Target, antitoxin HigA from Rhodobacterales: MSLLEKPMHPGEVLKELYLDPLELGAIAFARRLGVPRTRIERLIKGTTGITPDTALRLARVFNTTPAYWVNLQTNYDMSVAAKEIDVSNIEPLIAA

Starting nanobody, numbered sequentially along the chain: QVQLVESGGGMVQPGGSLRLSCAASGFTFFVSKDSWVRRAPGKGPEWVSYIYSFTGRTIYADSVKGRFTISRDNAKNTLYLQMNSLKPEDTALYYCARLVIVNYLLRDYWGQGTQVTVSS

All structures and outcomes here are computed predictions, and none has been confirmed by experiment.

## Design 1: R107K

R107, in the binder's CDR3 loop, only grazes target L4. After R107K, the binder is predicted to hold HigA about as tightly as the starting design, which remains the current lead. Lysine keeps both the charge and the marginal contact, which may explain the tie.

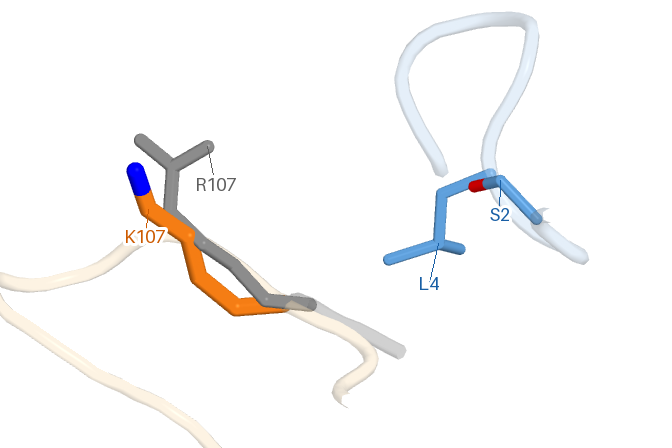
R107K beside target S2 and L4, with the old side chain in gray, the new one in orange and target residues in blue. These views use one predicted model apiece and draw its polar contacts as dashes; the text counts only contacts that most of the models share.

## Design 2: S32M

S32 in CDR1 makes slight contact with target L17. The predicted outcome of S32M is a large loss of binding. The variant cannot be placed reliably on HigA, so its contacts offer no explanation.

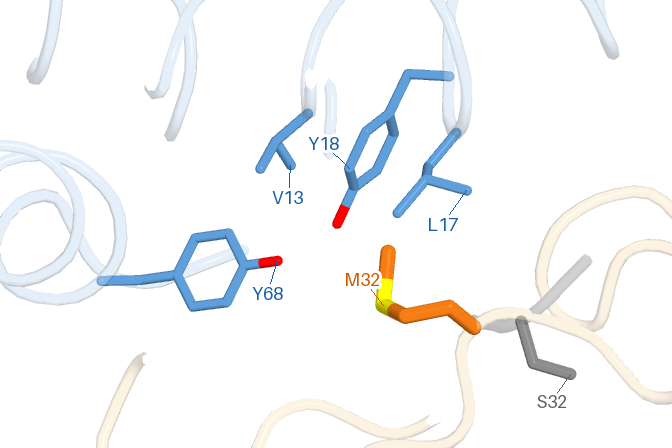
S32M with target V13, L17, Y18 and Y68.

## Design 3: T55E, L105D, Y109S

T55 in CDR2 rests on target P21 and L22. In CDR3, L105 meets target N75, while Y109 has no steady partner. These swaps probably leave the binder attached less tightly than the current lead. No dependable complex emerges. Placing acids at two packing positions may be costly, but no single swap can be blamed.

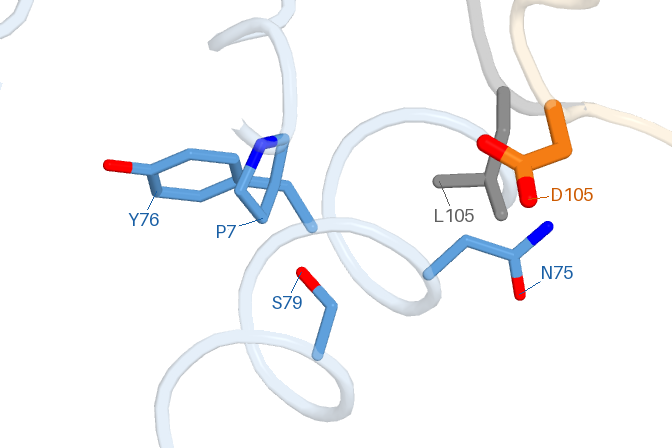
L105D with target P7, N75, Y76 and S79.

## Design 4: I101L, D108Y

In CDR3, I101 sits against the target's hydrophobic V13, L17 and L72, and D108 against target L4. For predicted binding, the pair of swaps is harmful relative to the current lead. The binding geometry is uncertain, and this design alone cannot separate the two effects.

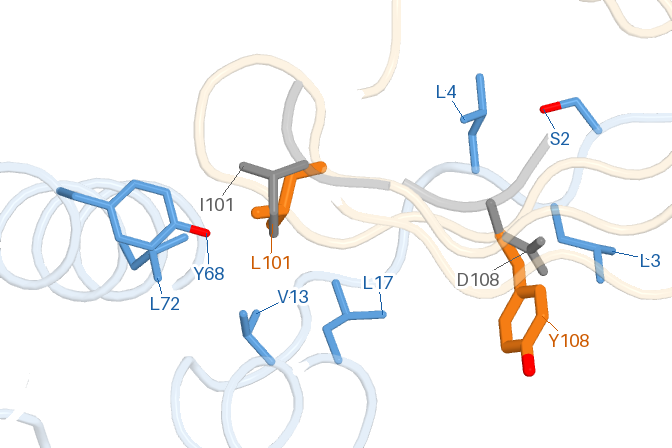
I101L and D108Y with target L4, V13, L17 and L72.

## Design 5: F54Y, L106K, D108P

F54 in CDR2 covers target Y18, P21 and L22. In CDR3, L106 contacts target M8 and L17, and D108 contacts target L4. Carrying these swaps, the nanobody is probably a much weaker binder than the current lead. It finds no convincing placement. Added polarity at hydrophobic contacts, or proline's constraint on the loop, could be responsible.

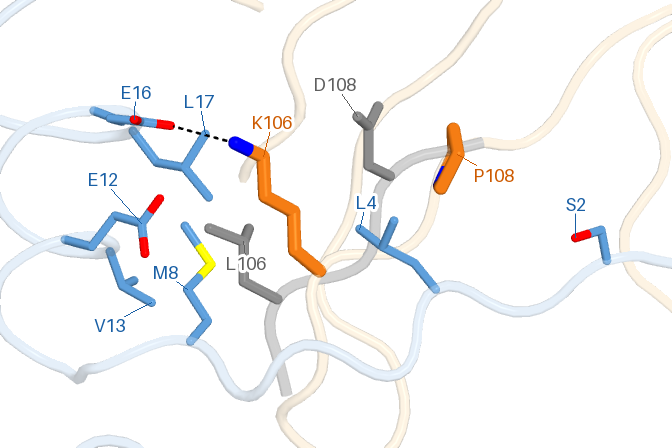
L106K and D108P with target L4, M8, V13 and L17.

## Design 6: L99G, L106D, D108N

L99 in CDR3 brushes target E16 and L17. Binder L106 lies against target M8 and L17, and binder D108 against target L4. After the swaps, the binder is predicted to hold on far more loosely than the current lead. The new contacts are unresolved. Glycine may loosen the loop, and aspartate is plausibly a poor match for nonpolar partners.

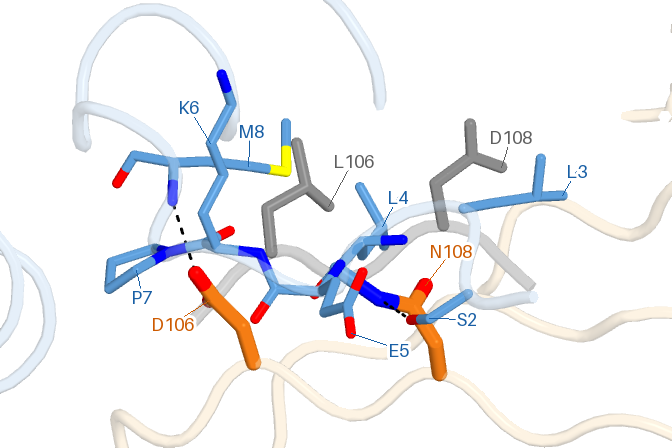
L106D and D108N with target L4, E5, K6, P7 and M8.

## Design 7: S32L, R57W, L105M

R57 in CDR2 hydrogen-bonds to the backbone of target D20, leans on P21 and forms a salt bridge with E23. Binder S32 skims target L17, and binder L105 meets target N75. The computed outcome is a large loss against the current lead, with no reliable bound structure. Tryptophan cannot form the salt bridge, although design 2 shows that a swap at position 32 can be damaging alone.

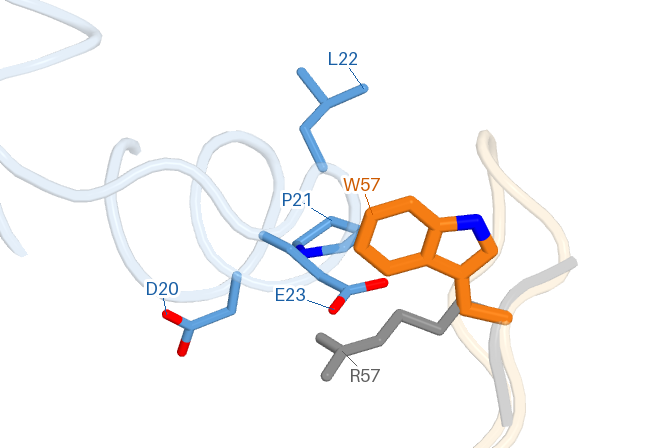
R57W, laid onto the earlier design's pose, with target D20, P21, L22 and E23.

## Design 8: D108Y

Binder D108, which contacts target L4, changes alone. D108Y probably leaves the nanobody binding more tightly, and this design becomes the current lead.

The tyrosine only grazes target S2 and L3. Elsewhere, binder L99, I101 and Y104 gain contacts with target M8, Y68 and N75, respectively, while binder R57 leaves target P21. The benefit may therefore come from how CDR3 settles. This result also points to I101L as the likely liability in design 4.

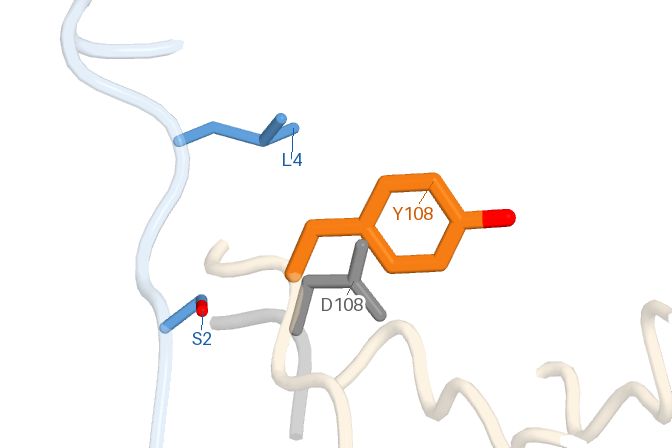
D108Y with target S2 and L4.

## Design 9: V31I, I101V

V31 in CDR1 touches target L17 and Y18, and I101 in CDR3 touches target V13, L17, Y68 and L72. For predicted binding, the swaps are beneficial, and both join the current lead.

I31 keeps the same partners, while V101 retains target V13 and L72. Binder T55 gains a hydrogen bond to the backbone of target P21, and binder Y108 reaches target M8. Enlarging one side chain while trimming the other may improve the fit around target L17, but neither swap is tested alone.

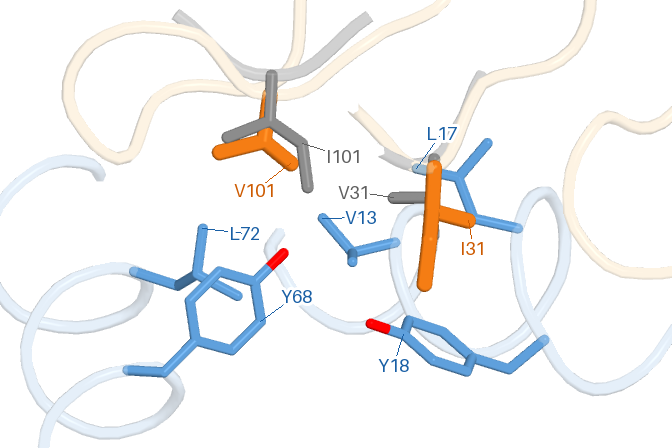
V31I and I101V with target V13, L17, Y18, Y68 and L72.

## Design 10: S32Y, F54L, L105I

Binder S32 lightly touches target L17, F54 rests on target Y18 and L22, and L105 meets target N75. Carrying all three swaps, the nanobody is probably a stronger binder, and it becomes the current lead.

L54 spans target Y18, P21 and L22, perhaps fitting this nonpolar patch more closely. Y32 and I105 keep their predecessors' contacts. Binder L99 settles against target L17, while target N75 loses a hydrogen bond from binder N103 and packing from Y104. The credit cannot be divided, but the tolerance of tyrosine argues against bulk alone explaining design 2.

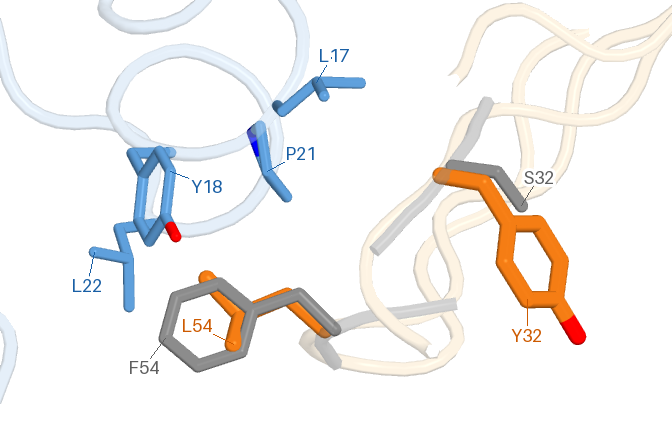
F54L and S32Y with target L17, Y18, P21 and L22.

## Design 11: Y104R, L106Y

In CDR3, Y104 lies against target Y68 and N71, and its backbone hydrogen-bonds to N75. Binder L106 contacts target M8, E12 and V13. After the swaps, the modelled hold on HigA is far looser than that of the current lead.

R104 loses target Y68, whereas Y106 adds target L17 and a hydrogen bond to the E12 backbone. Binder V101 and I105 part from target V13 and N75, respectively. The lost packing apparently outweighs the additions.

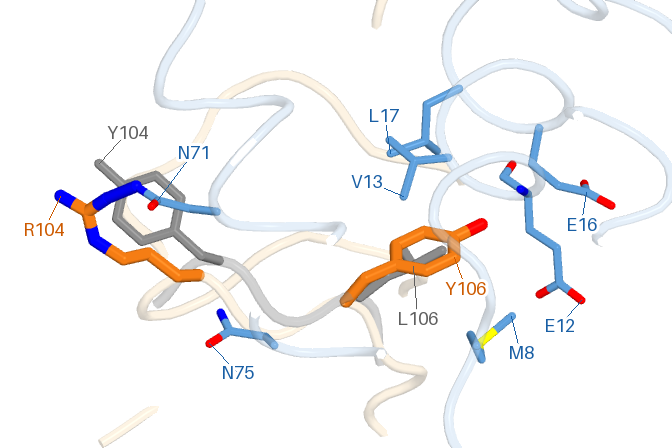
Y104R and L106Y with target M8, E12, V13, L17, N71 and N75.

## Design 12: I31Y, K33Y, Y104H

In CDR1, I31 contacts target L17 and Y18, and K33 forms a salt bridge with target E16. Binder Y104 engages target Y68, N71 and N75. The predicted outcome is a large loss relative to the current lead, and no trustworthy complex results. Removal of the salt bridge, crowding at position 31 and a smaller ring at 104 are all possible causes.

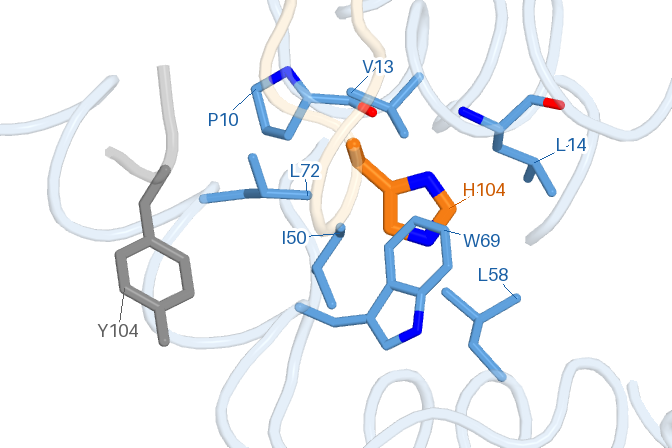
Y104H, laid onto the earlier design's pose, with target P10, V13, L14, W69 and L72.

## Design 13: F30N, L106A, R107L

F30 in CDR1 has no steady target contact. Binder L106 touches target M8, E12 and V13, and binder R107 now forms a salt bridge with target E5. These swaps probably leave binding about as tight, so the current lead stays.

N30 remains unengaged, A106 makes a backbone-to-backbone hydrogen bond with target M8, and L107 rests against target E5. Binder V101 and Y108 lose target V13 and M8, respectively. The new hydrogen bond may offset these losses, and neither the old leucine nor the salt bridge appears essential.

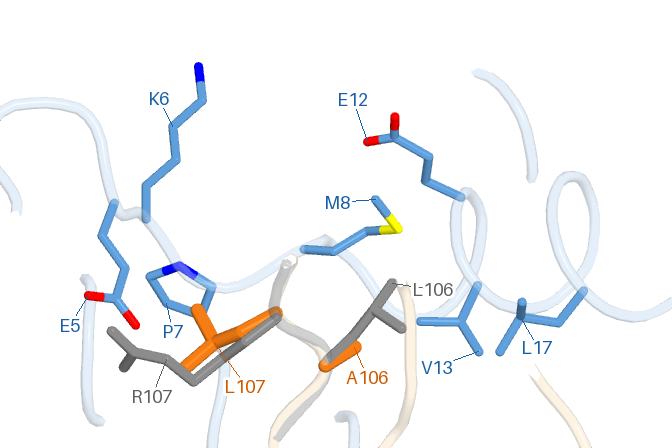
L106A and R107L with target E5, M8, E12 and V13.

## Design 14: T55W

T55 in CDR2 fits against target P21 and L22 and hydrogen-bonds to the P21 backbone. For predicted binding, T55W is harmful compared with the current lead. Tryptophan keeps only target L22, and binder Y108 loses target M8. A small hydroxyl-bearing side chain seems to suit this spot because it can both pack and bond, consistent with design 3.

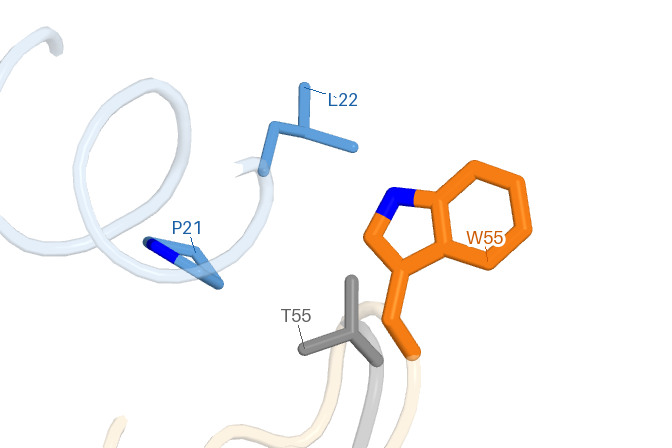
T55W with target P21 and L22.

## Design 15: L54S, L99V, Y104H

Binder L54 covers target Y18, P21 and L22; L99 contacts target M8, E16 and L17; and Y104 engages target Y68, N71 and N75. Carrying these swaps, the nanobody is probably a much weaker binder than the current lead. S54 and V99 make only glancing contacts, and H104 keeps just target N71. Smaller side chains likely strip packing from all three sites.

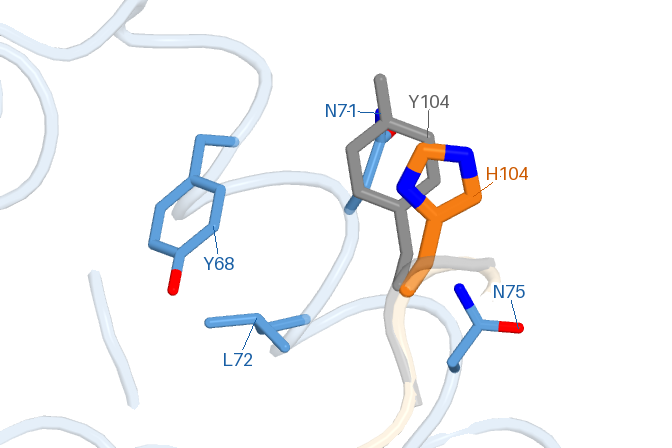
Y104H with target Y68, N71, L72 and N75.

## Design 16: Y32A, L54F, Y108D

Binder Y32 brushes target L17, L54 covers target Y18, P21 and L22, and Y108 touches target M8. After the swaps, two of which restore starting residues, the binder is predicted to hold on more loosely than the current lead.

A32 still brushes target L17, but F54 misses target Y18, D108 only skims target L3 and M8, and binder F29 loses target Y68. Reduced packing is a plausible cause, and design 8 also favors tyrosine over aspartate at 108.

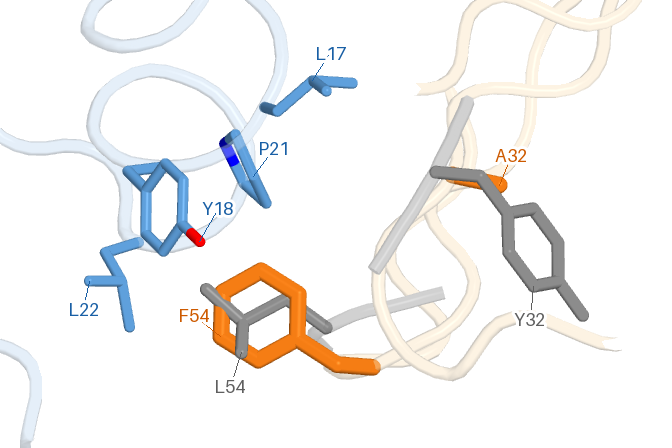
L54F and Y32A with target L17, Y18, P21 and L22.

## What the predictions favor

Design 10 is the best overall and is predicted to bind far better than the starting nanobody, with a confidently modelled interface. It carries V31I, S32Y, F54L, I101V, L105I and D108Y.

Final sequence: QVQLVESGGGMVQPGGSLRLSCAASGFTFFIYKDSWVRRAPGKGPEWVSYIYSLTGRTIYADSVKGRFTISRDNAKNTLYLQMNSLKPEDTALYYCARLVVVNYILRYYWGQGTQVTVSS

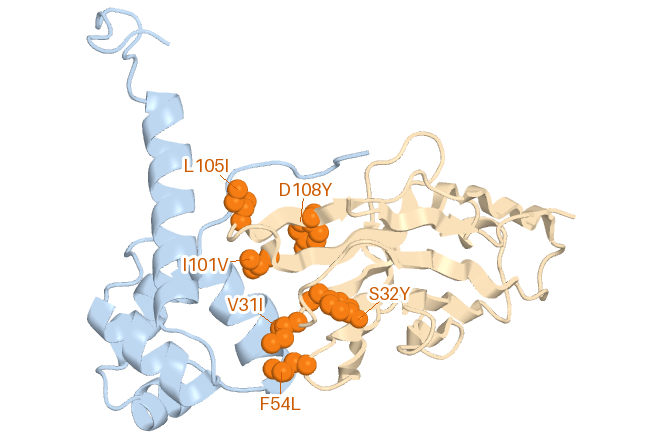
The final complex, with HigA in pale blue, the binder in pale orange and side chains that differ from the start as orange spheres.

The predictions favor closely fitted nonpolar side chains against HigA's helices. Binder I31 and L54 cover target L17, Y18, P21 and L22, while binder L99 and V101 cover target M8, V13, L17, Y68 and L72. Tyrosine is favored at binder position 104, against target Y68 and N71, and at 108, beside target M8. Polar contacts complete the fit: binder K33 pairs with target E16, and binder T55 and R57 hydrogen-bond to the backbones of target P21 and D20, respectively. Binder position 107 is tolerant.

The clearest binder residues to avoid are methionine at 32, tryptophan at 55 and leucine at 101. Less certainly, because these swaps come in groups, the predictions also disfavor charge or tyrosine at 106, shrinking the leucines at 54 and 99, and replacing Y104.